A nanobody against an archaeal DNA-binding protein

Our target is a DNA-binding protein from Euryarchaeota, or possibly one domain of it. The site is mostly helical, with a few loops, and mixes charged and hydrophobic side chains.

Here is the target sequence: MKREVIIDTNGLMIPGQFGIDIFMELKRLGFDSYVVPRASVRELEKISTQGRGRDSTAAKIALSLLDRCTIVEKEGFADDVIMELATSKEDTVLTSDVELKKRLCSKGVSIVQLRERTHLSL

And here is the starting nanobody: QVKLEESGGGSVQAGGSLRLSCAASGHISFIDSMGWFRQVPGKEREGVARISGDGSRTWYADSVRDRFTISQDNAKNTVYLQMNSLKLEDTAIYYCTLRYSGSGIFGRFRSVWGQGTQVTVSS

Folding the sequences together gives this model.
């Protein structure tokens, strides 16, 4: 049985920004299926072309990592799609967006987040 | 820190119109999307309308499609909601939301919400 984690835009930017292998970290936490909404891919594409400096570079690195992920084609804006995909305590999301975390936690969804700029944890 | 300032709420009779505004202040490097949610006390907050930062994509809840129009002024970091043909069931607290990337932070996307503005539709 695959154990999946939904990764938001910020999560995919972590490798380029902090030099952390999020897939190694997620595998360590027990996840072997990495799901990304199409809307998050669109966000990364915009940052890669319209962003500045570190942001643009991190987004380009994130885009190169998408072959490790399954892209979900559900229509909508990224945070709305994540809220539709993650509905219970059996679902897990990697995000650093404080408001999105609050909405997800209110539904019992598990959150993975970057700690101390060095590692991921539940 | 980015803050949202909502205005334009109030009371109106059914069939009437209101225009909500929401201005963002603070350091913003990139706007991913802006939008409006609403909440009736005792119910879950629901999405009303969203617009992408460049204005190229919009979304509307089925209950407001063809009656509400979302728009933006990127020069002012402001989003608007034109609400026409208002119904009693549109009565709610309307919250503006912004998903953005700020300066001085490595481009981390954040979501922020306004304090809410009351819209009351009466018969």
């Amino acid at each position: 049985m695959k154990r999946e984690v939904i990764i938001d835009t910020n999560g995919l930017m972590i490798p380029g920004q902090f030099g952390i292998d999020i897939f190694m970290e997620l595998k360590r936490l027990g996840f072997d299926s990495y799901v990304v909404p199409r809307a998050s891919v669109r966000e990364l594409e915009k940052i890669s072309t319209q962003g500045r400096g570190r942001d643009s570079t991190a987004a380009k690195i994130a885009l190169s990592l998408l072959d490790r992920c399954t892209i979900v084609e559900k229509e909508g804006f990224a945070d709305d799609v994540i809220m539709e995909l993650a509905t219970s305590k059996e679902d897990t999301v990697l995000t650093s967006d404080v408001e999105l975390k609050k909405r997800l936690c209110s539904k019992g969804v598990s959150i993975v987040q970057l700690r101390e700029r060095t590692h991921l944890s539940l | 820190q980015v803050k949202l300032e909502e205005s334009g709420g109030g009371s109106v009779q059914a069939g009437g119109s209101l225009r909500l505004s929401c201005a963002a202040s603070g350091h913003i490097s990139f706007i991913d999307s802006m939008g409006w949610f609403r909440q009736v006390p005792g119910k879950e907050r629901e999405g009303v309308a969203r617009i992408s930062g460049d204005g190229s994509r919009t979304w509307y809840a089925d209950s407001v499609r063809d009656r509400f129009t979302i728009s933006q002024d990127n020069a002012k970091n402001t989003v608007y909601l034109q609400m026409n043909s208002l119904k009693l069931e549109d009565t709610a607290i309307y919250y503006c939301t912004l998903r953005y990337s700020g300066s001085g932070i490595f481009g981390r996307f954040r979501s922020v919400w306004g304090q809410g503005t009351q819209v009351t539709v009466s018969s």

Numbering runs sequentially along each chain, with no antibody scheme. All the structures and binding effects here are inferred by computation, and none has been measured.

In the starting model, the binder's CDR1 lies against target Glu43, Lys46, Ile47 and Gln50, and CDR2 covers target Phe77. CDR3 stretches from target Phe18 to Asp97 and Glu99. Each mutant is built on the current lead, initially this design, and compared with it.

We begin with Ser33 to Leu in CDR1, Ile51 to Met in CDR2 and Phe106 to Tyr in CDR3, a combination predicted to be harmful. Ser33 packs against target Phe77, Ile51 grazes it, and Phe106 meets target Gln17 and Phe18. The mutant has no reliable docked structure, so we cannot tell which mutation is responsible.

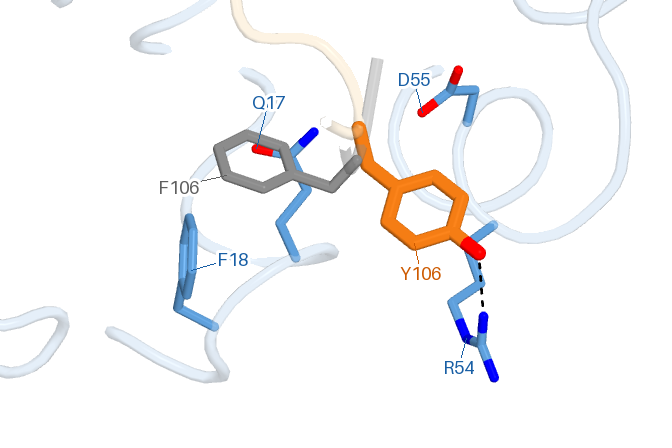
Phe106 to Tyr near target Gln17, Phe18, Arg54 and Asp55, with the old side chain gray, the new one orange and target residues blue. These views use one predicted model apiece and draw its polar contacts as dashes; the discussion ignores those that don't recur across predictions.

Ser52 to Phe, in CDR2, is disfavored by the calculation. The serine rests against target Phe77, and with phenylalanine no convincing complex emerges. A rigid ring may be hard to accommodate here.

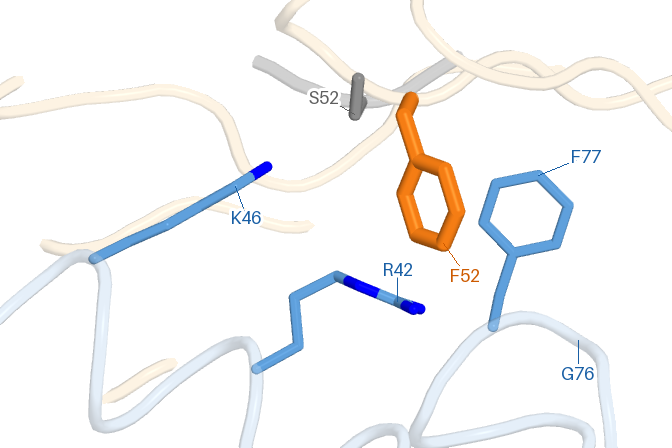
Ser52 to Phe near target Arg42, Lys46, Gly76 and Phe77.

Asp32 to Asn, in CDR1, is expected to enhance affinity greatly. The aspartate sits against target Glu43, negative charge beside negative charge. Asparagine keeps the packing with almost the same shape but no charge, so relief of repulsion is the likely explanation. Elsewhere, binder Arg57 settles against target Arg42, and binder Phe106 trades target Phe18 for Asp55. This becomes the current lead.

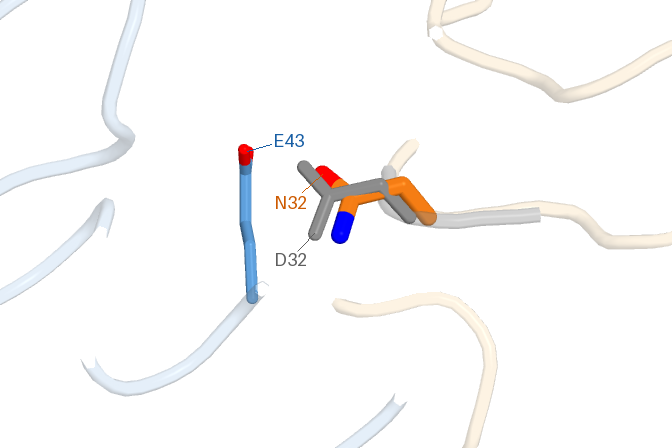
Asp32 to Asn beside target Glu43.

With Ser33 to Ile, Arg50 to Asn and Gly107 to Ile, the modelled interface deteriorates sharply, and no dependable pose remains. In the lead, Arg50 of CDR2 forms salt bridges with target Asp79 and Asp80 and, like Ser33, touches target Phe77. Gly107 of CDR3 skims target Met13, Gln17 and Ile47. Lost charge pairing or added bulk could each be to blame.

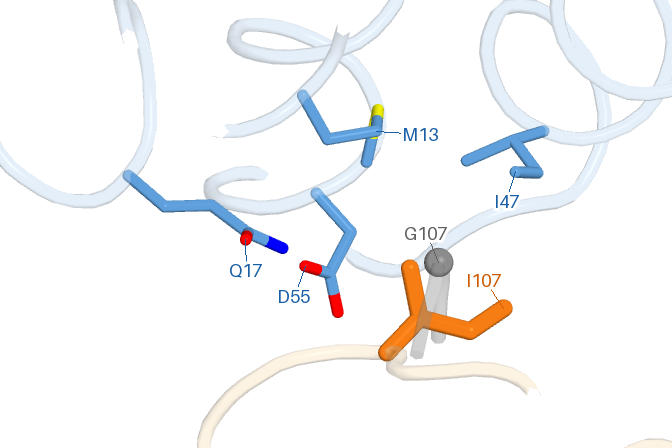
Gly107 to Ile among target Met13, Gln17, Ile47 and Asp55.

Next come Phe30 to Lys, Phe106 to Arg and Phe109 to Ile, and the modelled interaction gets weaker. Phe30 in CDR1 packs against target Lys46 and Gln50, whereas lysine only brushes Gln50. Arg106 gives up contact with target Gly51 and Asp55 and approaches the like-charged target Arg117. Ile109 in CDR3 retains the phenylalanine's contacts with target Thr9, Asn10, Glu43 and Ile47, which makes the other mutations likelier suspects.

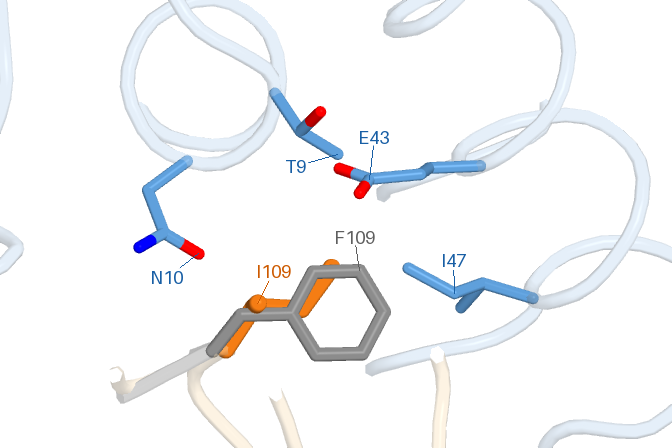
Phe109 to Ile against target Thr9, Asn10, Glu43 and Ile47.

Ser111 to Tyr, in CDR3, is predicted to be very harmful. The serine hydrogen-bonds to target Asp97 and packs against Glu99, while the mutant cannot be placed with confidence. Perhaps the ring lacks room among this lead's neighboring side chains.

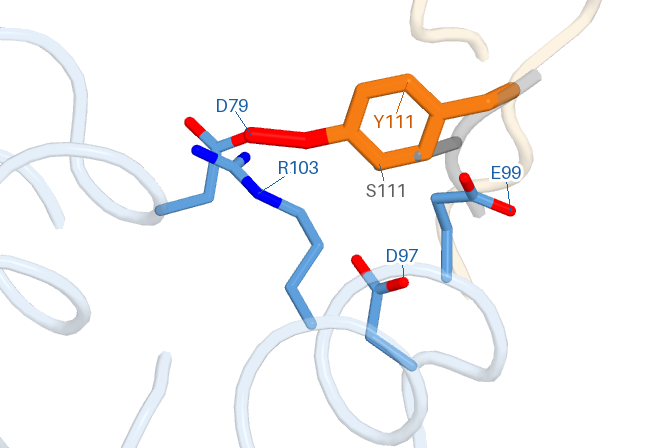
Ser111 to Tyr near target Asp79, Asp97, Glu99 and Arg103.

Arg99 to Thr, also in CDR3, is expected to reduce affinity. The arginine makes salt bridges to target Glu43 and Asp97, and the short threonine holds no lasting contact. Binder Asn32 gains a hydrogen bond to Glu43, but binder Phe30 leaves target Gln50. The loss probably reflects removing the arginine's contacts with little to replace them.

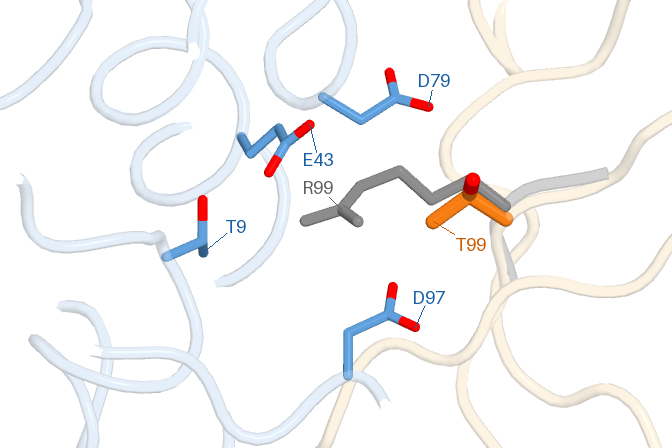
Arg99 to Thr near target Thr9, Glu43, Asp79 and Asp97.

The calculation strongly disfavors Arg57 to Tyr in CDR2. Although the arginine lies near the like-charged target Arg42, it packs against that residue and Phe77 and hydrogen-bonds to the backbone of target Gly76. Tyrosine keeps only the Arg42 packing, and binder Phe30 and Phe106 also lose contacts. In this lead, those losses seem to outweigh any relief of repulsion.

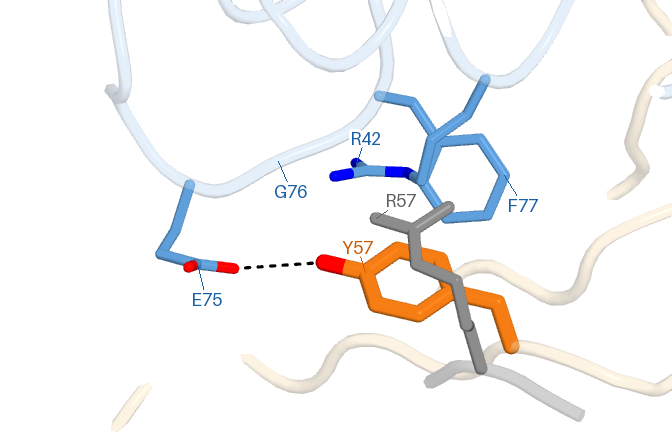
Arg57 to Tyr near target Arg42, Glu75, Gly76 and Phe77.

Combining Arg50 to Thr, Ser52 to Phe and Phe109 to Asp makes the modelled interaction much weaker. The nanobody docks differently. Positions 50 and 52 lose hold of the target, salt bridges included, and Asp109 ends up against target Phe77. An acid would plausibly be unwelcome in the old spot between target Glu43 and Ile47, but we cannot separate the mutations' effects.

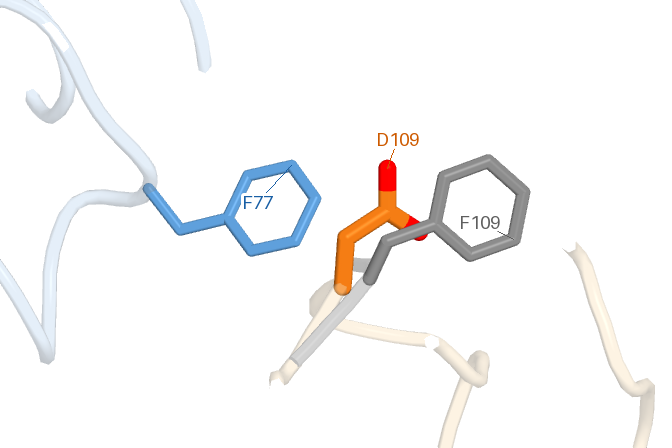
Phe109 to Asp with target Phe77, the old binder laid onto the new pose.

With Ser101 to Tyr, in CDR3, the modelled interface improves. The serine has no stable contact, whereas tyrosine packs against target Ile47 and Asp55 and hydrogen-bonds to Asp55. A ring tipped with a hydroxyl seems well suited to this half-greasy, half-polar patch. Among other shifts, binder Phe106 moves from Asp55 to target Phe18 and Arg117, and binder Asp54 loses a salt bridge to target Lys46. We carry this mutant forward.

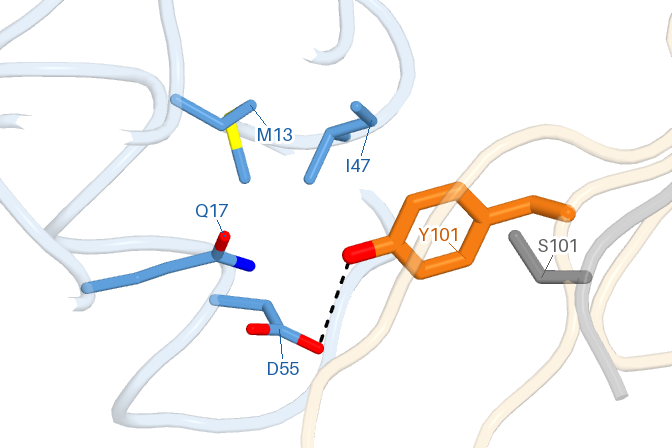
Ser101 to Tyr among target Met13, Gln17, Ile47 and Asp55.

Ser52 to Glu, Arg57 to Tyr and Phe106 to Tyr are together predicted to be harmless, but bring no real gain. Glu52 keeps the contact with target Phe77 and adds a salt bridge to target Lys46. Tyr57 packs on Phe77, ending the charge conflict with target Arg42, and Tyr106 keeps target Gln17 and Phe18 but not Arg117. Meanwhile, framework Phe37 and Trp113 lose contacts with target Arg103 and Glu99, respectively. Gains and losses may cancel, and the lead stays unchanged.

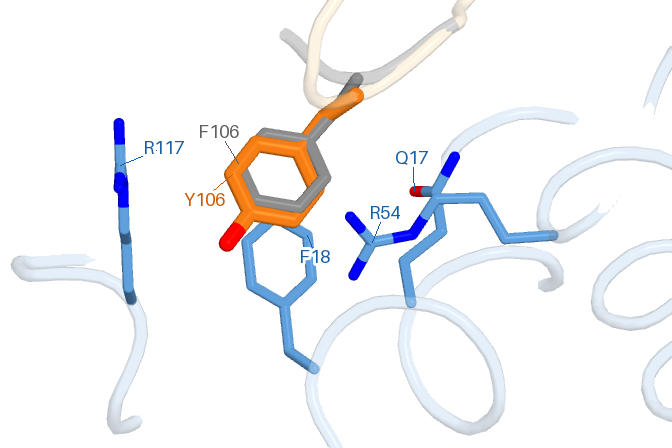
Phe106 to Tyr near target Gln17, Phe18, Arg54 and Arg117.

Now take Arg99 to His, Phe106 to Tyr and Ser111 to Tyr, which are strongly favored by the calculation. His99 gives up the salt bridges and only grazes target Glu43, while Tyr106 stays on target Gln17 and Phe18. Where serine met target Asp97 and Glu99, Tyr111 packs against target Asp79, Asp97 and Leu100. It hydrogen-bonds to the backbone of Asp79 and, through its own backbone, to Asp97. Binder Asn32 also gains a hydrogen bond to target Lys46.

Recall that Tyr111 alone was strongly disfavored in an earlier lead. Shortening residue 99 may make room for it, although Tyr101 and Tyr106 also differ from that mutant, so the credit belongs to the combination. All three mutations enter the current lead.

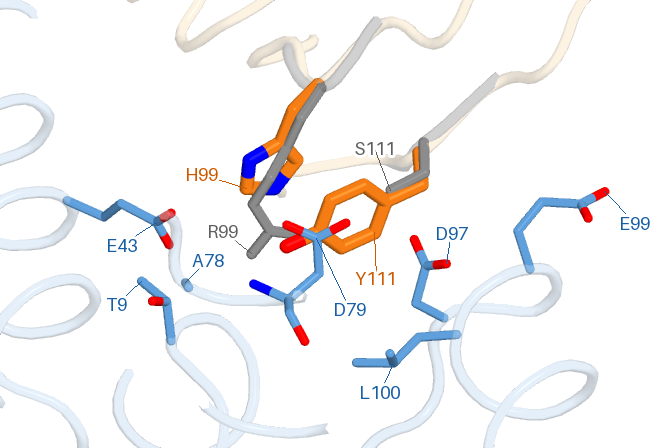
Ser111 to Tyr and Arg99 to His near target Glu43, Asp79, Asp97 and Leu100.

Arg50 to Met is expected to reduce affinity severely, and it leaves no credible pose. Methionine is long enough that it might still pack on target Phe77, but it cannot form salt bridges with target Asp79 and Asp80. This single mutation suggests that the charge pairing anchors the complex.

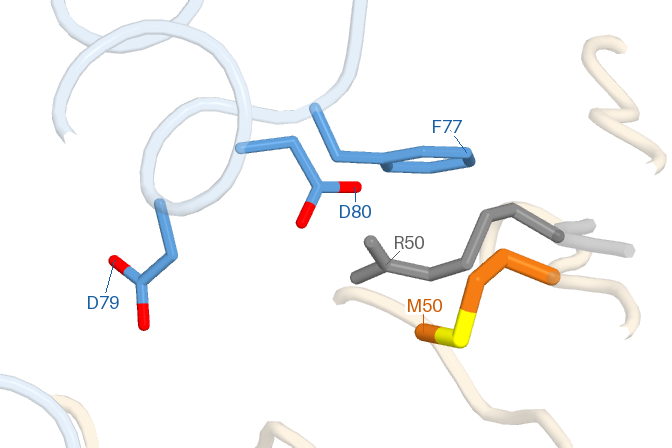
Arg50 to Met beside target Phe77, Asp79 and Asp80.

For Arg50 to Tyr, Tyr101 to Lys and Tyr106 to Arg, the modelled interface deteriorates badly, again with no trustworthy docking. The mutations remove the charge facing target Asp79 and Asp80, the ring on target Ile47 and the ring on target Phe18. Losing Arg50 could be enough, so we learn little about the other positions.

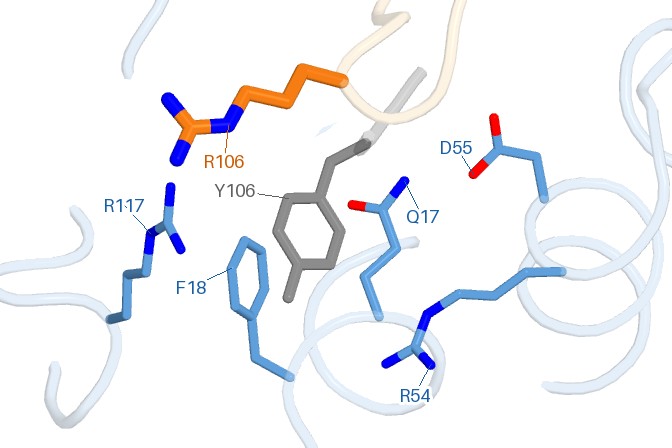
Tyr106 to Arg near target Gln17, Phe18, Arg54 and Arg117, with the mutant laid onto the earlier design's pose.

Ser52 to Leu, Tyr101 to Arg and Phe109 to Trp are predicted to be very harmful as a set. Leu52 packs more fully on target Phe77. Arg101 forms a salt bridge with target Asp55 but lets go of Ile47, and Trp109 keeps target Asn10 and Ile47 while losing Thr9 and Glu43. Binder Gly107 also loses its backbone hydrogen bond to Asp55. The new contacts apparently cannot make up for a disturbed CDR3 fit.

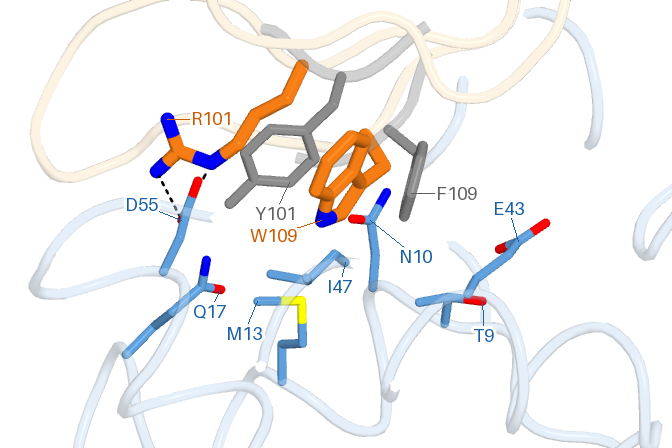
Phe109 to Trp and Tyr101 to Arg among target Thr9, Asn10, Glu43, Ile47 and Asp55.

The best design overall therefore carries Asp32 to Asn, Arg99 to His, Ser101 to Tyr, Phe106 to Tyr and Ser111 to Tyr. Its interface is modelled with confidence, and the calculation favors it over the start by a wide margin.

Its sequence is: QVKLEESGGGSVQAGGSLRLSCAASGHISFINSMGWFRQVPGKEREGVARISGDGSRTWYADSVRDRFTISQDNAKNTVYLQMNSLKLEDTAIYYCTLHYYGSGIYGRFRYVWGQGTQVTVSS

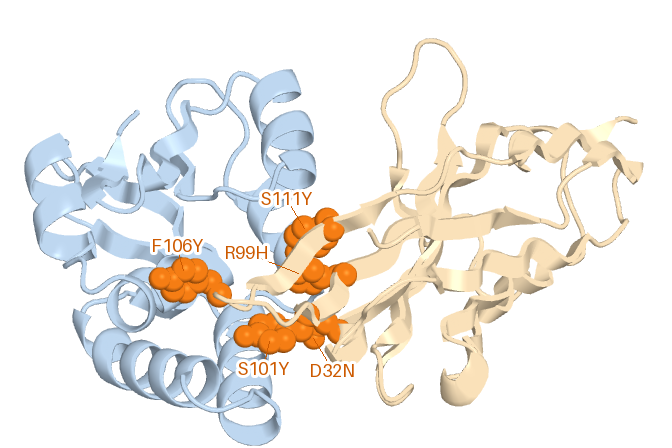
The final complex, with the target pale blue, the binder pale orange and side chains that differ from the start shown as orange spheres.

So what does this target want? The predictions favor arginine at binder position 50, facing target Asp79 and Asp80, a neutral amide at 32 beside target Glu43, and tyrosine at 101 across target Ile47 and Asp55. They favor tyrosine at 111, against target Asp79, Asp97 and Leu100, but only as tested alongside His99 and Tyr106. The best model also keeps aromatic rings at 30 on target Lys46 and Gln50, at 106 on target Phe18, and at 109 on target Thr9 and Ile47, with glycine at 107, though these preferences are not tested singly.

The predictions argue against replacing Arg50, putting an acid at 32 or placing phenylalanine at 52. They also discourage making Arg57 to Tyr, Arg99 to Thr or Ser111 to Tyr in isolation, since what suits these positions appears to depend on the side chains around them.